# Exploring a minibinder's interface with a MerR-type domain

The target, an HTH merR-type domain-containing protein from Lactobacillaceae: MTNINPFSILKNVALGSTQVAHAAGVTSRQLRYWETQGYIKSLPEMVSNTRQYNLATVIKVMAIKQGLDSGLSLSGAVEAAKNIRDQSNYIGRFISETYQGYQQNNDGTVTLDFGSVKDHPEEKVTGVIGNKDSYFKITK

The starting 67-residue minibinder: MDEAFDYLKSLLEKAKEDPETDESDVNVLELLVELVGKIKDEEERDAAAAYAIIFFFVWRRESKKKQ

The two are predicted to dock like this:
């Protein structure tokens, strides 16, 4: 598989601004203001007279709203939203590049294959979803 | 190959049934399920669901830090 950024899929889904405002608990006027300030971007469109936002932008709107509700300034909330996006991107990229598959065990636990330790092909990184907790281990 | 999307939906259902769950968690999960559910291709839908799950847990962790 080519190096498809898993976050590119999030750009292929669009919602109208009214739906986004309602779901995120913000007003359409706030969305327009944030767009004017360059904090979010709507999708280019030619046919519809409604603004549309992709999933990545909707996620940013929700994160900005949460920052505002916690008492941050708008610029501070935008910065906090970038932090959440960056963490999510790094986690998603790491998993997409390392995860190989899973096996469901007879005792109800699940083993996740993350490949070998770098430069140590005999040492495999295994995730375990256990009955009480989840953890990593090195096997063989 | 809808395992991530099924799990995302189960997170929403459990959140709706638990009265101690923050309403914001329910609202975010509802939006994520709706958005991911618009994707018709099964592989793309499940990949988007996997990201949505990661985002939800990162978002929840960050939203519970002191303000």
């Amino acid at each position: 598989m080519t190096n498809i950024n898993p976050f590119s899929i999030l750009k292929n889904v669009a919602l109208g601004s009214t739906q986004v405002a309602h779901a995120a608990g913000v007003t359409s006027r706030q969305l327009r203001y944030w767009e004017t300030q360059g904090y979010i971007k709507s999708l280019p469109e030619m046919v519809s007279n409604t603004r549309q936002y992709n999933l990545a932008t909707v996620i940013k709107v929700m994160a900005i709203k949460q920052g505002l509700d916690s008492g941050l300034s708008l610029s501070g909330a935008v910065e906090a939203a970038k932090n959440i996006r960056d963490q999510s991107n790094y986690i998603g990229r790491f998993i997409s590049e390392t995860y190989q598959g899973y096996q469901q065990n007879n005792d109800g636990t699940v083993t996740l294959d993350f490949g070998s330790v770098k430069d140590h092909p005999e040492e495999k990184v295994t995730g375990v979803i256990g009955n009480k907790d989840s953890y990593f281990k090195i096997t063989k | 190959m809808d395992e991530a999307f099924d799990y995302l939906k189960s997170l929403l259902e459990k959140a709706k049934e638990d009265p101690e769950t923050d309403e914001s968690d329910v609202n975010v999960l509802e939006l994520l399920v709706e958005l991911v559910g618009k994707i018709k291709d099964e592989e793309e839908r499940d990949a988007a669901a996997a990201y949505a799950i990661i985002f939800f847990f990162v978002w929840r962790r960050e939203s519970k830090k002191k303000q």

The binder's second and third helices cover a mostly helical target site, where hydrophobic I9, L10, I59, M62 and I84 lie alongside polar Q19, Q66 and Q87. All structures and outcomes here are computed, not measured.

## E to T at position 44

How does this candidate compare with the baseline, the best design so far?

Result: Predicted affinity is similar. In helix 3, glutamate rests against target I9, which the shorter threonine only grazes.

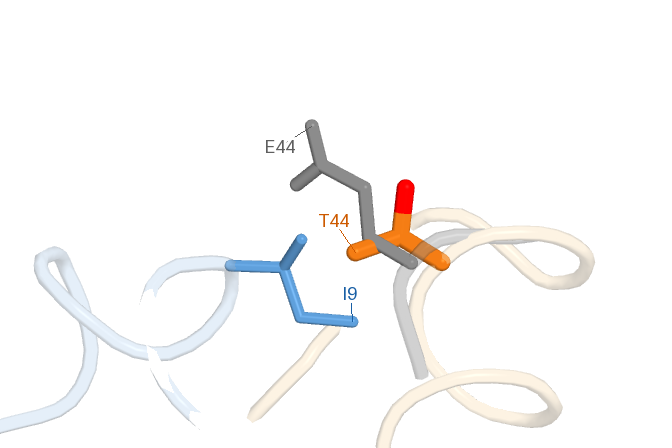
E to T at position 44 beside target I9, with the old side chain gray, the new orange and target residues blue. Only one of the repeated predictions is pictured each time, with dashes for its possible hydrogen bonds; the text goes by what most predictions agree on, which may be fewer bonds.

## E to D at position 3

Which way does binding move?

Result: It stays flat in the prediction. Shortening this helix 1 residue loses its contact with target Y102, apparently at little cost.

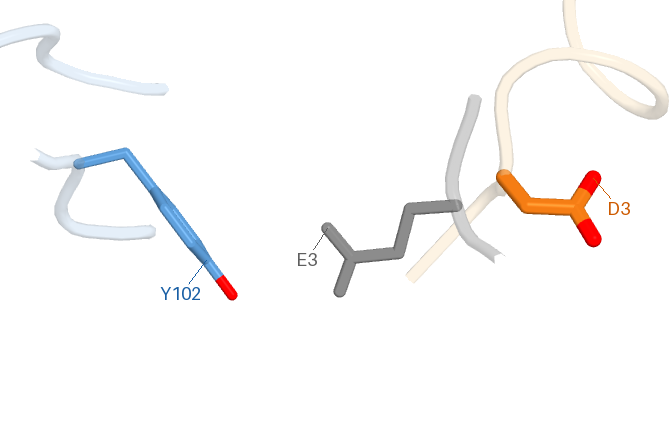
E to D at position 3, with target Y102.

## E to D at position 62

Would this candidate outcompete the baseline?

Result: No, it is expected to lose. In helix 3, glutamate lies against target I84 and hydrogen-bonds to target Q87. Aspartate may be too short to do so, but this candidate cannot be placed reliably.

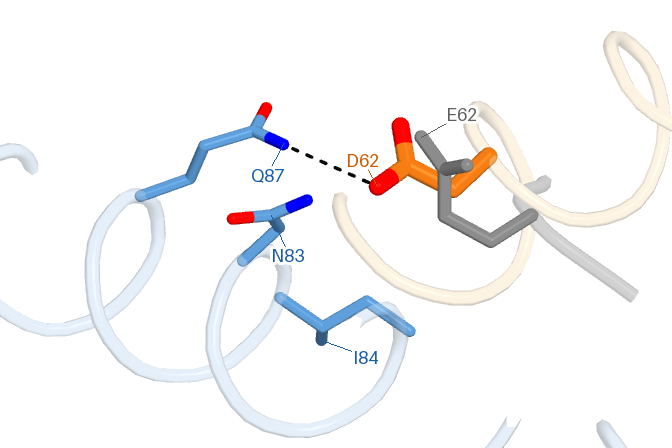
E to D at position 62, with target N83, I84 and Q87.

## V to N at position 28

Does this mutation hurt binding?

Result: No, modelled binding is essentially unchanged. This helix 2 position trades hydrophobic contact with target M62 for a hydrogen bond to target Q66, perhaps an even exchange.

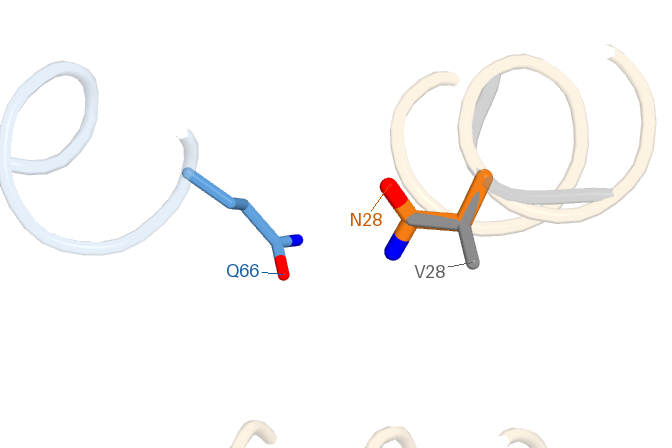
V to N at position 28, with target Q66 and the old binder overlaid on the new pose.

## E to R at position 3

How does affinity compare with the baseline's?

Result: The predictions match closely. Like aspartate, arginine loses touch with target Y102, suggesting that neither this contact nor the charge matters much.

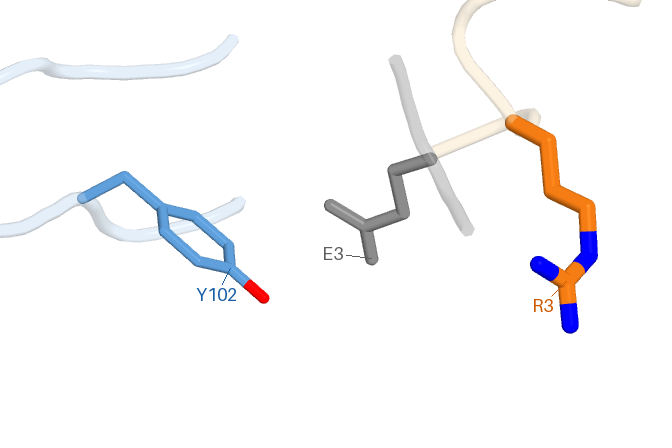
E to R at position 3, with target Y102.

## L to K at position 32 and V to F at position 58

Where does this pair take binding?

Result: Downward, by prediction, with no dependable bound arrangement. Binder L32 grazes target I59, while binder V58 sits against target I84 and Q87. Charge near a hydrophobic surface or crowding by the ring could be responsible.

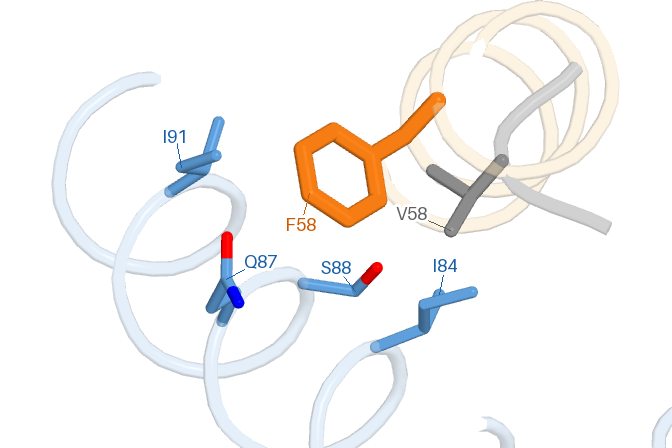
V to F at position 58, with target I84, Q87, S88 and I91.

## L to G at position 31

Would this candidate beat the baseline to the target?

Result: Yes, it is predicted to, and it becomes the baseline. Leucine in helix 2 contacts target A23, V58 and M62, whereas glycine only skims A23 and M62. Binder E34 and L35 now meet target A23, and E34 hydrogen-bonds to target H22. Although other contacts go, removing bulk may let the helix settle better.

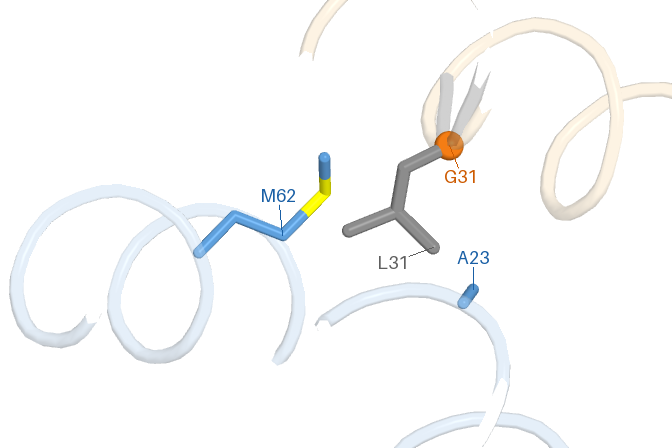
L to G at position 31, with target A23 and M62 and the old binder overlaid on the new pose.

## E to K at position 44 and S to M at position 63

Do these mutations harm binding?

Result: No, they help predicted binding, and both are kept. Lysine retains glutamate's contact with target I9 but not V13. Methionine brushes target Q66, G67 and I84, where serine has no stable partner. These light contacts do not explain the gain, and neither mutation can be credited alone.

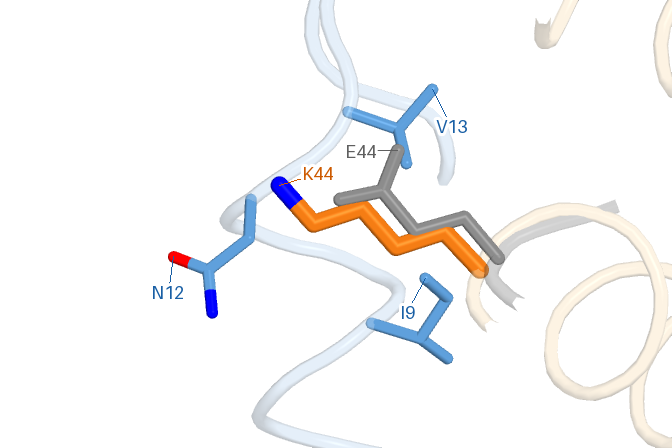
E to K at position 44, with target I9, N12 and V13.

## K to S at position 38

How does this candidate measure up?

Result: It outperforms the baseline in predicted affinity and replaces it. Lysine in helix 2 hardly reaches target L15 and Q19, while serine hydrogen-bonds to Q19. Binder L35 also gains target Q19 and V20, suggesting that a small polar residue fits more snugly.

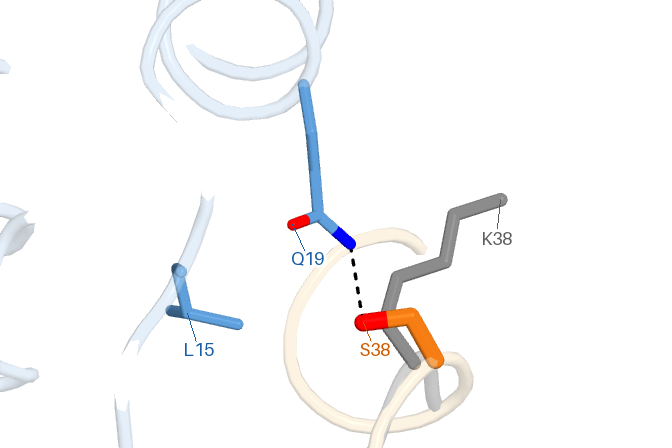
K to S at position 38, with target L15 and Q19.

## E to I at position 34

In which direction does binding shift?

Result: Sharply downward in the model. Isoleucine still touches target H22 and A23 but cannot form glutamate's hydrogen bond to H22. Binder L35 also loses target Q19, V20 and A23, so that bond may help position helix 2.

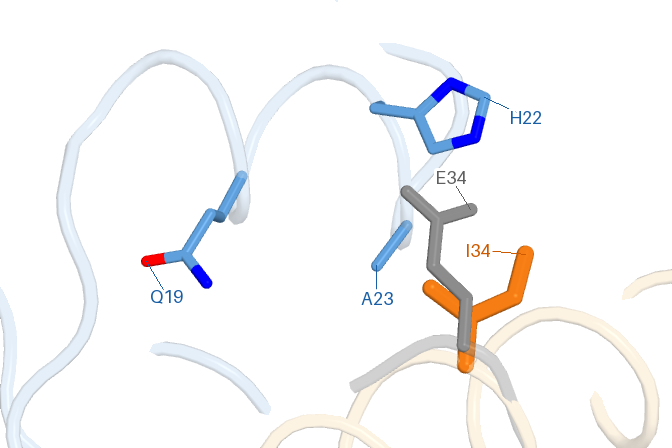
E to I at position 34, with target Q19, H22 and A23.

## K to R at position 66

Would this candidate displace the baseline?

Result: Probably not; the predictions look evenly matched. Near the end of helix 3, lysine has no lasting contact here, and the similarly charged arginine only brushes target L72.

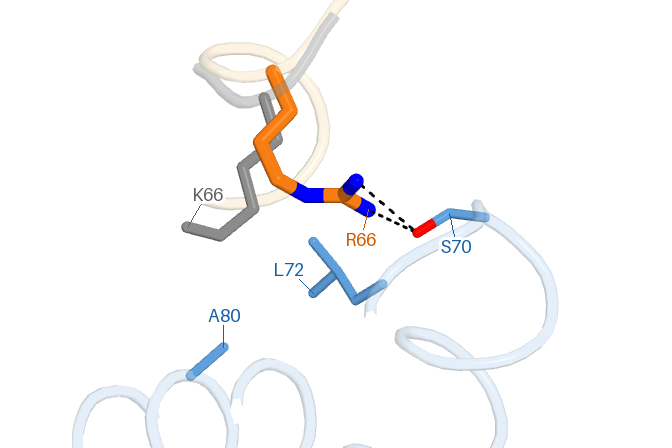
K to R at position 66, with target S70, L72 and A80.

## W to F at position 59

Does this mutation weaken binding?

Result: No, computed binding improves, and it is carried forward. Both rings lie against target Q66 and I84. Binder F55 gains target M62 while binder Y51 loses target S88, so the smaller ring may let helix 3 adjust favorably.

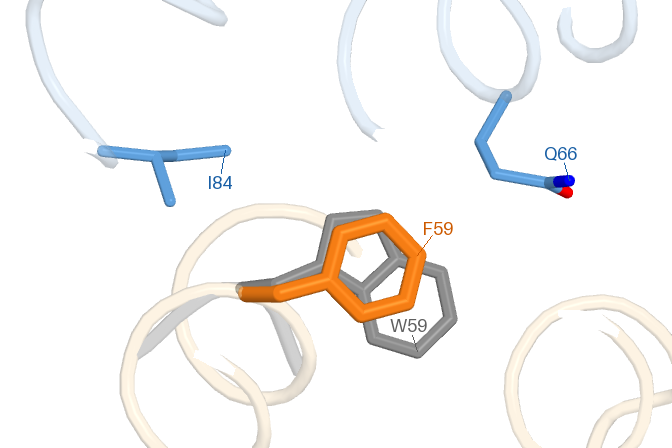
W to F at position 59, with target Q66 and I84.

## V to W at position 28

How does this candidate fare against the baseline?

Result: Its predicted affinity falls far short. Valine now contacts target Q66. Tryptophan reaches target M62 as well, but binder F55 loses that partner, suggesting that the large ring disrupts neighboring packing.

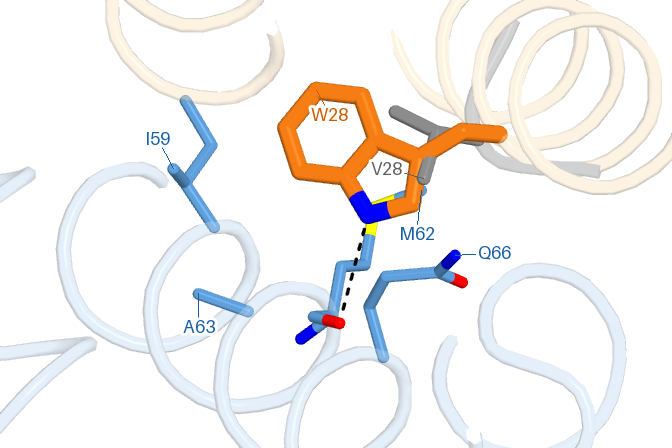
V to W at position 28, with target I59, M62, A63 and Q66.

## S to L at position 24 and E to D at position 43

Which way does this pair move binding?

Result: Steeply downward, by prediction. In helix 2, serine grazes target Q66, whereas leucine rests on target S70. In helix 3, aspartate largely gives up glutamate's contact with target I9. Either a greasy group beside polar residues or the shorter reach could be costly.

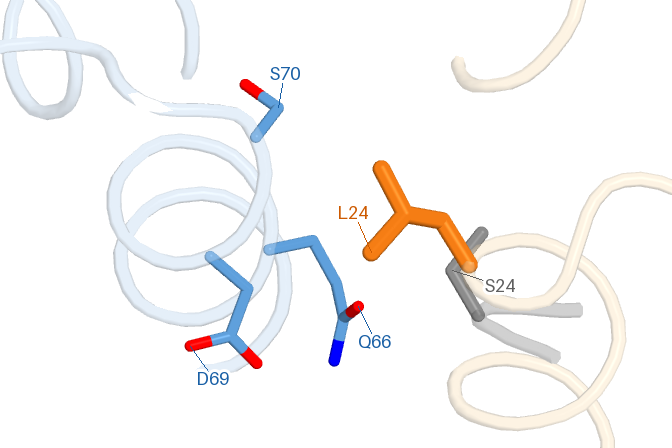
S to L at position 24, with target Q66, D69 and S70.

## L to M at position 35

Would this candidate win a contest with the baseline?

Result: No, it is expected to lose. Leucine sits against target Q19 and A23, while methionine reaches target L15, L55, V58, I59 and M62. Binder A47, A50 and F55 each lose a contact, so the longer reach may unsettle helix 3.

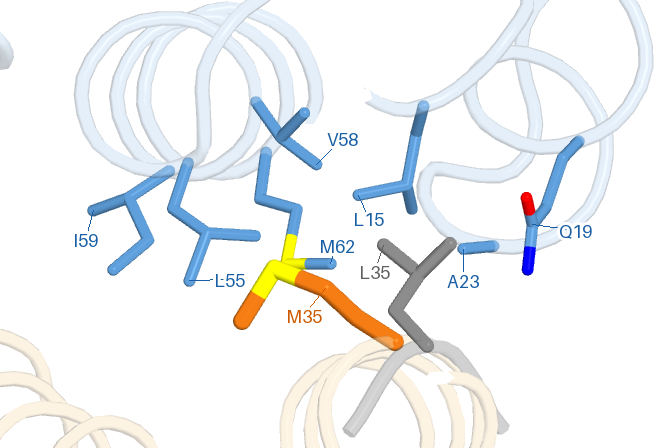
L to M at position 35, with target L15, Q19, A23, L55, V58, I59 and M62.

## A to I at position 47 and E to F at position 62

Does this pair hurt binding?

Result: Yes, predicted binding suffers greatly. Position 47 shifts from target L10 to I9. Phenylalanine touches target A80 and I84 but forfeits glutamate's hydrogen bond to target Q87. That fits the earlier aspartate result, though bulk at 47 may also contribute.

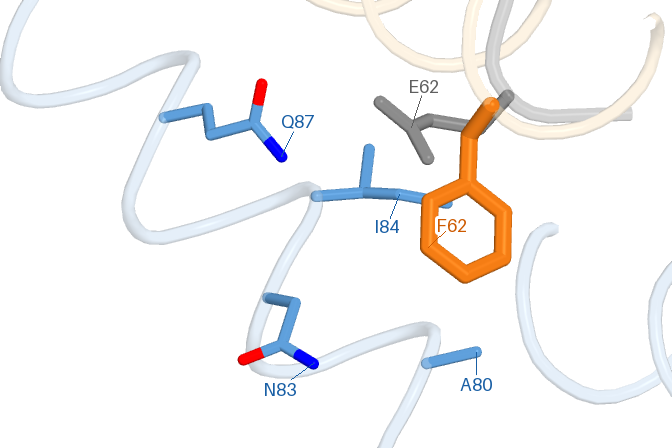
E to F at position 62, with target A80, N83, I84 and Q87.

## Which design comes out best?

The best carries G31, S38, K44, F59 and M63. It is predicted to bind far better than the start, with a confidently modelled interface.

Its sequence: MDEAFDYLKSLLEKAKEDPETDESDVNVLEGLVELVGSIKDEEKRDAAAAYAIIFFFVFRREMKKKQ

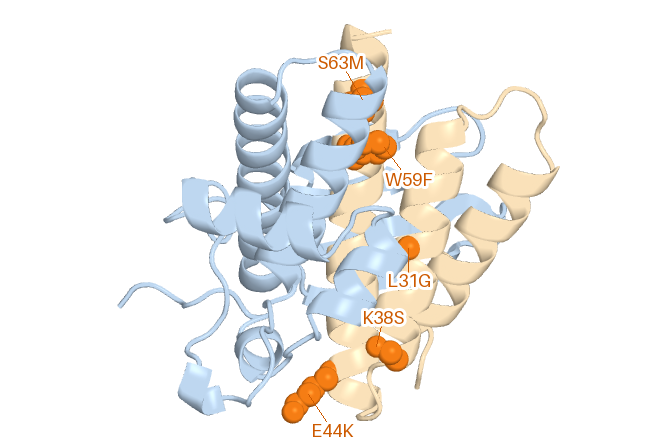
The final complex, with the target pale blue, the binder pale orange and side chains that differ from the start as orange spheres.

## What does this target want from a binder?

The predictions favor a hydrophobic helix 3 face, with binder Y51, I54, F55, V58 and F59 covering target F7, L10, I59, M62, I84 and I91. The case for the first three rests on contacts alone, while at 59 phenylalanine beats tryptophan.

On helix 2, they favor glycine at 31 and leucine at 35. Polar partners appear to secure the edges: binder E34 with target H22, binder S38 with target Q19, and binder E62 with target Q87. Binder positions 3 and 66 tolerate the substitutions tried.

The predictions argue against tryptophan at 28, methionine at 35, and giving up the glutamates at 34 or 62. A side chain that touches more of the target can still cost its neighbors their fit.